# Sequential mutations in an antibody Fv against an S4 domain-containing protein

The target is an S4 domain-containing protein from *Aneurinibacillus thermoaerophilus*; the sequence shown may be one domain of it.

Target sequence: MNILAVLTQTGMCPTHGEARRMVFQGAVKVDKELTNNPDLRLQDGIYEVSVGIKKNCILKICGGQLASFFPRKAGR

Starting antibody, heavy and light variable domains, each numbered sequentially from its first residue: VH: EVQLQQSGAELVKPGSSVKISCKTSGDTSTDYSMNWVKQSHGKSLEWIGNIWADDGDTRYNQKFKGKATLTVDKSSSTAYIQLNSLTSEDSAVYYCARVGVEPDKSDLIPKEYWGQGTTLTVSS VL: DIVMTQSPASLSASVGDTVTITCRASEFIANNVTWYQQKQGGSPQLLVYAANKLGDAVPSRFSGSGSGTQFSLKINRLQPEDFGTYYCQHDNWSGSAFGGGTKLEIK

Every structure and every outcome described here is computed, not measured.

## Trial 1: light Asn31Phe + light Tyr49Ile

This trial changes light Asn31, in CDR-L1, and light Tyr49, in the framework. The predicted effect is negative, and the parent sequence is kept. In the parent, the Asn31 side chain hydrogen-bonds to the backbone of target Leu66 and Ala67. Phe31 instead packs against target Leu66, Ser68 and Phe69, and Ile49 gains contact with target Phe70. The added greasy contact does not explain the drop; possibly the large ring crowds a place that held a smaller, polar side chain.

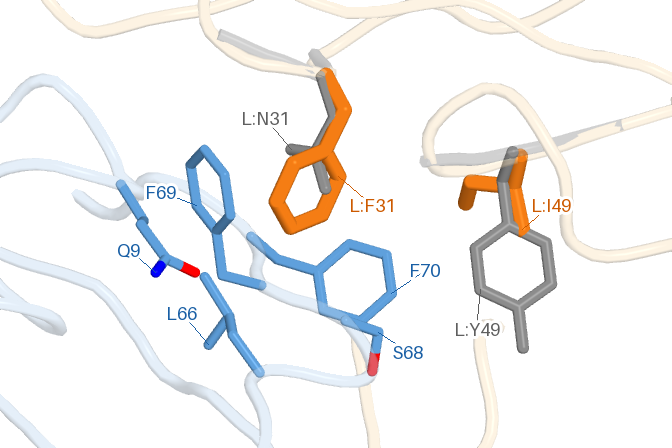
Light Asn31Phe + light Tyr49Ile near target Gln9, Leu66, Ser68, Phe69 and Phe70, with the old side chains in gray, the new ones in orange and the target residues in blue. Here and below, any dashes link polar atoms that lie close in one sampled model; only those that persist from model to model count as bonds in the text.

## Trial 2: heavy Asp57Trp + light Trp93Asn

One mutation falls in CDR-H2, the other in CDR-L3. The pair ranks lower than the parent sequence, which is retained. Asp57 forms a salt bridge with target Lys73; Trp57 loses it and leans on target Lys54. Light Trp93 covers target Gly11, Met12, Lys55, Asn56, Pro71 and Arg72, whereas Asn93 keeps only Met12 and Pro71, adding hydrogen bonds to the backbone of Thr10 and Asn56. Lost charge pairing and lost aromatic surface may both contribute, but the trial cannot separate them.

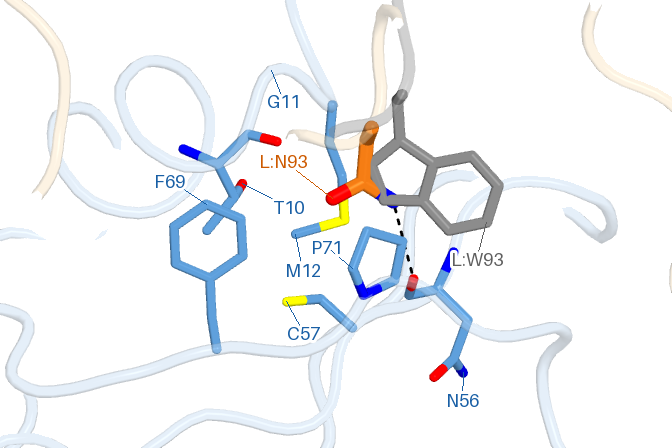
Light Trp93Asn beside target Thr10, Gly11, Met12, Asn56, Cys57, Phe69 and Pro71.

## Trial 3: heavy Asp57His + light Ala30Asp

Heavy position 57 changes again, this time with light Ala30 in CDR-L1. The predicted effect is strongly negative, and neither mutation is carried forward. In the parent, Asp57 pairs with target Lys73, while Ala30 makes only slight contact with target Gln9 and Leu66. The variant's binding pose is too uncertain for its new contacts to be read. Losing the acid opposite Lys73 may be part of the cause, though the share of each mutation is unknown.

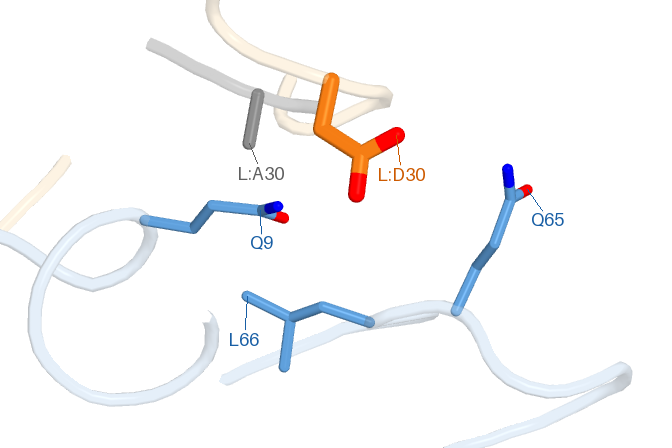
Light Ala30Asp near target Gln9, Gln65 and Leu66.

## Trial 4: heavy Asp104Tyr + light Ala30Leu

Here the mutations sit in CDR-H3 and CDR-L1. Together they rank lower, so the parent sequence stands. Heavy Asp104 has only marginal contact with target Ile46, and Tyr104 has none that lasts. Leu30 does what a larger hydrophobic residue might be expected to do, packing on target Gln9, Thr10 and Leu66. Yet light Phe28 loses its contact with Gln9, and light Asn31 loses its hydrogen bonds to the backbone of Leu66 and Ala67. The bulkier leucine may disturb its own loop.

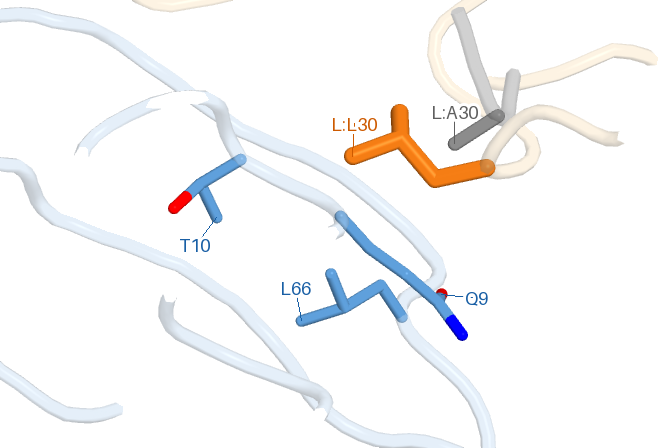
Light Ala30Leu with target Gln9, Thr10 and Leu66.

## Trial 5: heavy Leu108Phe + light Ala30Leu

Light Ala30Leu returns, now alongside a mutation in the middle of CDR-H3. This combination ranks far lower, and the parent sequence is unchanged. Heavy Leu108 packs on target Ile46, Ile58, Leu59, Lys60 and Phe70. Phe108 keeps most of these, trading Lys60 for Ser68, but the backbone hydrogen bond from neighboring heavy Ser106 to Lys60 disappears. A ring may fit less well than leucine here, although Ala30Leu could also contribute.

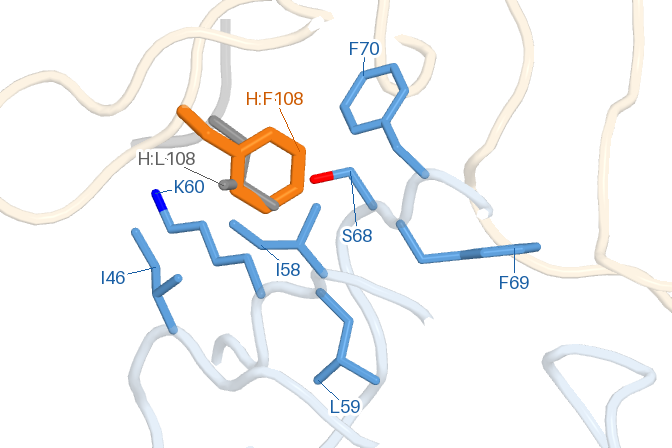
Heavy Leu108Phe among target Ile46, Ile58, Leu59, Lys60, Ser68, Phe69 and Phe70.

## Trial 6: light Trp93Ser

This is a single mutation in CDR-L3. Its predicted effect is negative, and Trp93 remains. Ser93 touches target Met12 and forms a backbone-to-backbone hydrogen bond with Thr10, but the packing on target Gly11, Lys55, Asn56, Pro71 and Arg72 is gone. Light Asp91 picks up contact with Pro71, evidently not enough to compensate. The likely reason is size: serine cannot cover the surface that tryptophan does.

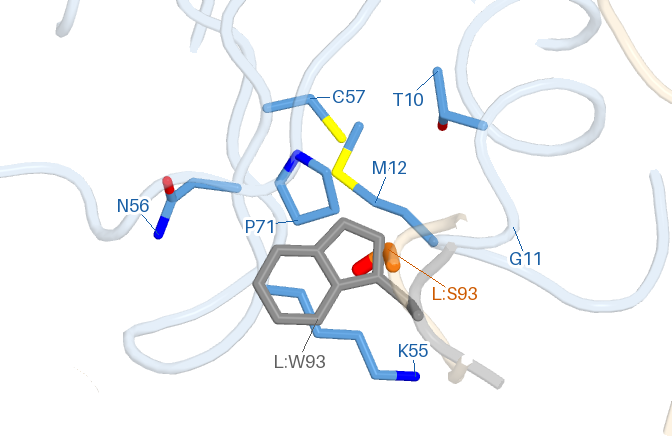
Light Trp93Ser facing target Thr10, Gly11, Met12, Lys55, Asn56, Cys57 and Pro71.

## Trial 7: heavy Ala53Pro + light Asn31Gly

Heavy Ala53 lies in CDR-H2 and has no steady target contact; light Asn31 is the CDR-L1 residue from Trial 1. The predicted effect is positive, and both mutations enter the parent sequence. Pro53 still makes no steady contact. Gly31 gives up the side-chain hydrogen bonds but forms a backbone-to-backbone one with target Leu66. Heavy Arg59 gains packing on Pro71, while light Asn32 and Ala50 lose contacts with Phe69 and Ser68. These mixed changes do not show which mutation helps.

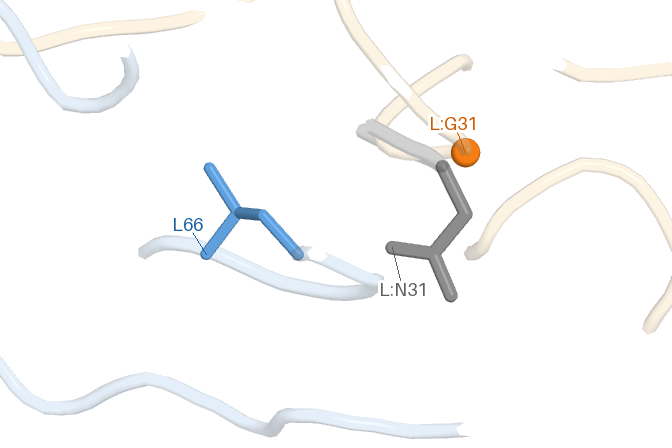
Light Asn31Gly beside target Leu66.

## Trial 8: heavy Gly100Val + heavy Val101Asp

Two adjacent CDR-H3 residues change together. The variant ranks lower, leaving the parent sequence as it was. Val101 packs on target Phe70, and so does Asp101, but a charged side chain is a poorer partner for an aromatic ring than a hydrophobic one, which may explain part of the loss. Val100 has no steady contact, and the backbone hydrogen bond from heavy Ser106 to target Lys60 is lost.

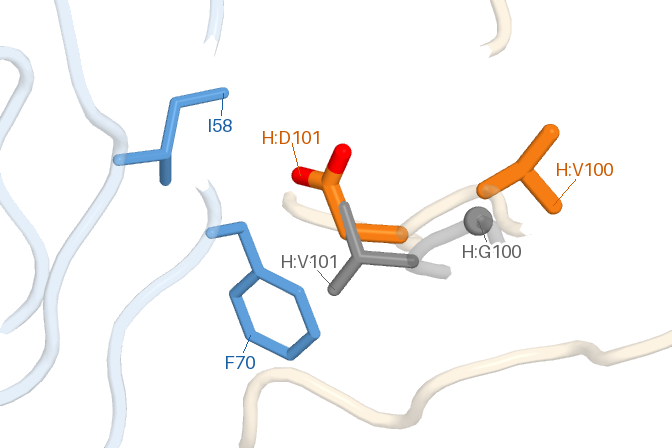
Heavy Gly100Val + heavy Val101Asp near target Ile58 and Phe70.

## Trial 9: heavy Asp31Gln

Heavy Asp31, in CDR-H1, is changed alone. The predicted effect is neutral, and the mutation is not adopted. In this parent model Asp31 only grazes target Arg72, and Gln31 does the same. With so little contact to begin with, removing the negative charge probably costs little.

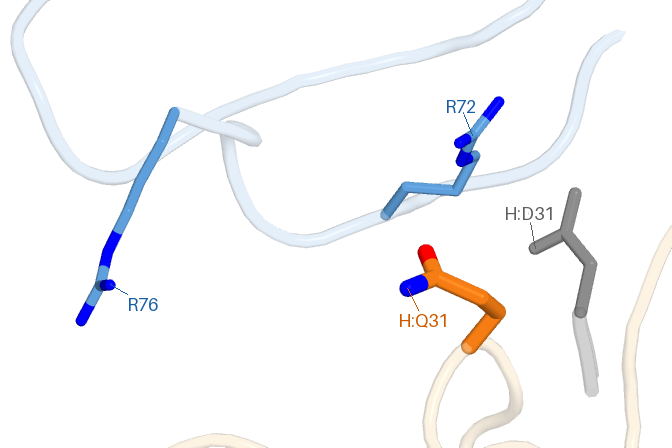
Heavy Asp31Gln near target Arg72 and Arg76.

## Trial 10: heavy Val101Ser + light Tyr49Arg

Heavy Val101 is changed again, together with framework residue light Tyr49. The pair ranks far lower and is dropped. Val101 packs on target Phe70 in the parent, where Tyr49 has no steady contact. The variant's pose is too uncertain to interpret. Serine offers Phe70 less hydrophobic surface, a plausible contribution, but the effect of Arg49 cannot be separated.

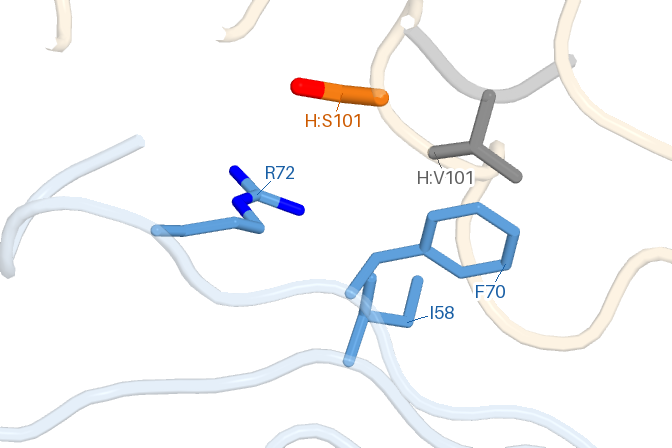
Heavy Val101Ser, laid onto the earlier design's pose, near target Ile58, Phe70 and Arg72.

## Trial 11: heavy Asp107Ser + heavy Leu108Tyr

Both mutations are near the center of CDR-H3. Their combined predicted effect is strongly negative, and the parent sequence persists. Asp107 forms a salt bridge with target Lys60, which uncharged Ser107 cannot replace. Leu108 packs on target Ile46, Ile58, Leu59, Lys60, Ser68 and Phe70; Tyr108 retains only Ile46 and Phe70. The losses of charge pairing and packing occur together, so neither can be ranked above the other.

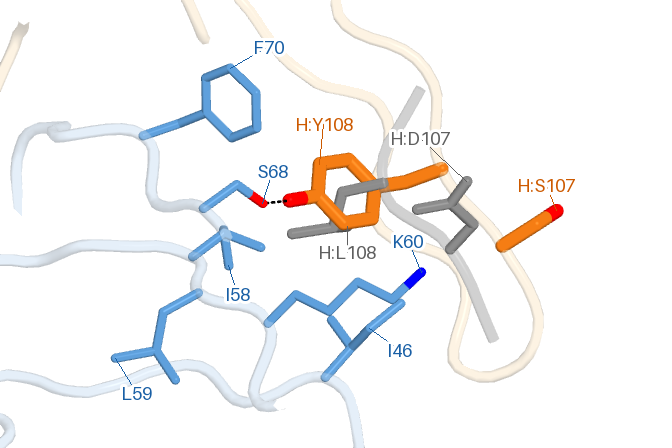
Heavy Asp107Ser + heavy Leu108Tyr with target Ile46, Ile58, Leu59, Lys60, Ser68 and Phe70.

## Trial 12: light Asp91Glu

This single CDR-L3 mutation lengthens an acidic side chain while keeping its charge. The variant ranks higher, and Glu91 joins the parent sequence. Asp91 makes only glancing contact with target Phe69 and Pro71; Glu91 packs on Pro71. The extra length probably provides that reach.

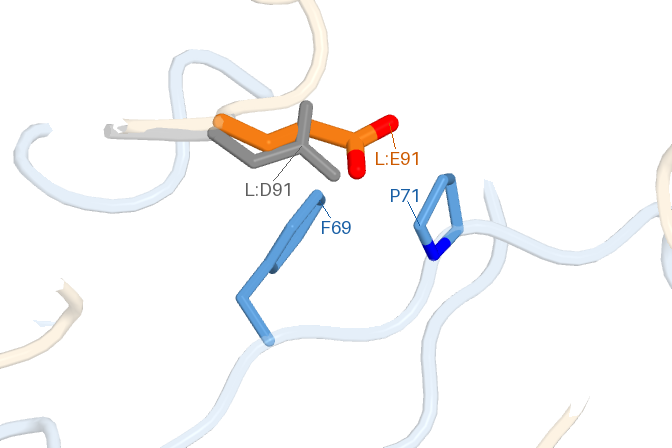
Light Asp91Glu beside target Phe69 and Pro71.

## Trial 13: heavy Met34Ile + heavy Pro110Leu

Heavy Met34 is in CDR-H1, and heavy Pro110 is late in CDR-H3; neither has steady target contact in the parent. The predicted effect is positive, and both mutations are carried forward. Ile34 still has no steady contact, while Leu110 packs on target Phe70, a sensible match of hydrophobic partners. Heavy Asp57 also gains a salt bridge with Lys54, and heavy Val101 and Pro103 gain contact with Ile58. Some contacts are lost, including light Gly31's hydrogen bond with Leu66. Credit belongs to the pair.

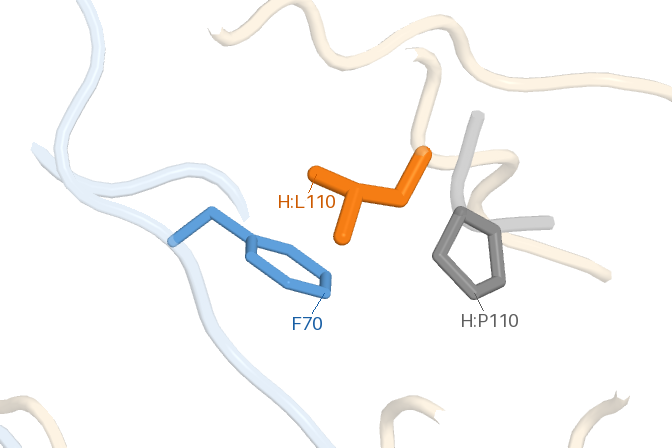
Heavy Pro110Leu against target Phe70.

## Trial 14: heavy Lys105Glu + light Asn32Phe

The mutations lie in CDR-H3 and CDR-L1. They rank far lower together, and the parent sequence is retained. Heavy residue 105 only skims target Ile46 before and after. The Asn32 side chain hydrogen-bonds to the backbone of target Phe69 and packs on that residue; Phe32 barely reaches it. Phenylalanine's side chain cannot replace the hydrogen bond, which may account for part of the drop.

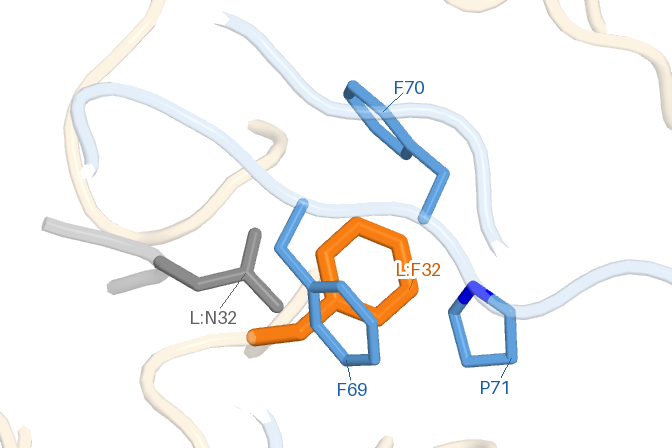
Light Asn32Phe near target Phe69, Phe70 and Pro71.

## Trial 15: light Trp93Tyr

Light Trp93 is replaced once more, by a smaller aromatic residue. The variant ranks lower, and Trp93 stays. Tyr93 keeps most of the packing and the backbone hydrogen bond with target Thr10, and its side chain adds one to the backbone of Lys54. However, heavy Asp57 loses its salt bridge with Lys54. Tyrosine's smaller surface may also matter, but the contacts leave the cause uncertain.

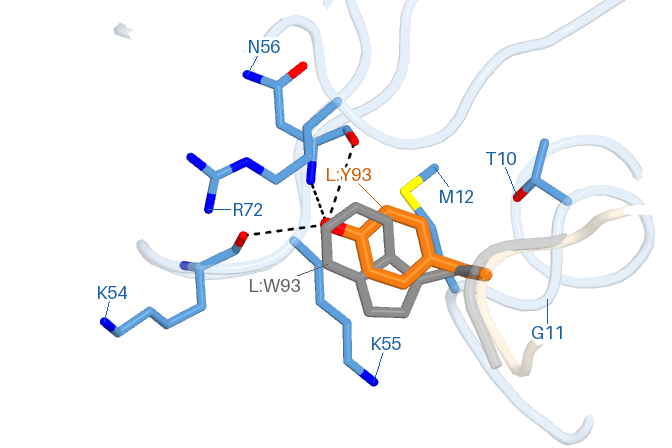
Light Trp93Tyr with target Thr10, Gly11, Met12, Lys54, Lys55, Asn56 and Arg72.

## Final sequence

The overall best is the parent sequence established in Trial 13, which ranks far higher than the starting antibody. It carries heavy Met34Ile + heavy Ala53Pro + heavy Pro110Leu + light Asn31Gly + light Asp91Glu.

Final heavy and light variable domains: VH: EVQLQQSGAELVKPGSSVKISCKTSGDTSTDYSINWVKQSHGKSLEWIGNIWPDDGDTRYNQKFKGKATLTVDKSSSTAYIQLNSLTSEDSAVYYCARVGVEPDKSDLILKEYWGQGTTLTVSS VL: DIVMTQSPASLSASVGDTVTITCRASEFIAGNVTWYQQKQGGSPQLLVYAANKLGDAVPSRFSGSGSGTQFSLKINRLQPEDFGTYYCQHENWSGSAFGGGTKLEIK

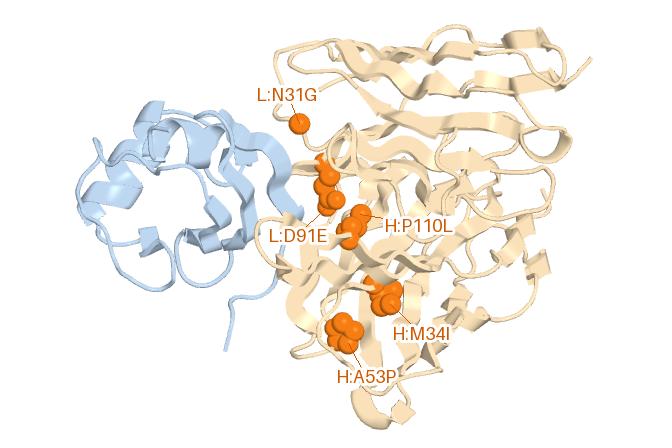
The whole final complex, with the target in pale blue, the binder in pale orange and the side chains that differ from the start as orange spheres.

## What this target wants from a binder

The predictions favor a hydrophobic CDR-H3 against target Ile46, Ile58 and Phe70. Heavy position 108 favors leucine: phenylalanine and tyrosine both rank far lower, though each arrives with another mutation. Heavy position 101 favors valine over aspartate or serine, with the same caution. Leucine at heavy 110 is promising, but was tested only with Met34Ile.

The clearest lesson is at light position 93, where a broad tryptophan is favored over serine and tyrosine, each tested alone. Close by, light position 91 favors glutamate over aspartate, also in isolation.

The target's lysines suit acidic partners. Heavy Asp57 faces Lys54 and Lys73, and heavy Asp107 faces Lys60; replacements at both rank lower, always in combination. Not every acid matters equally, since heavy Asp31 can become glutamine with little predicted change.

In CDR-L1, the predictions favor small residues at light positions 30 and 31 and asparagine at 32, although every test there is paired. Avoid adding bulk simply to gain contacts: several variants do so and still rank lower.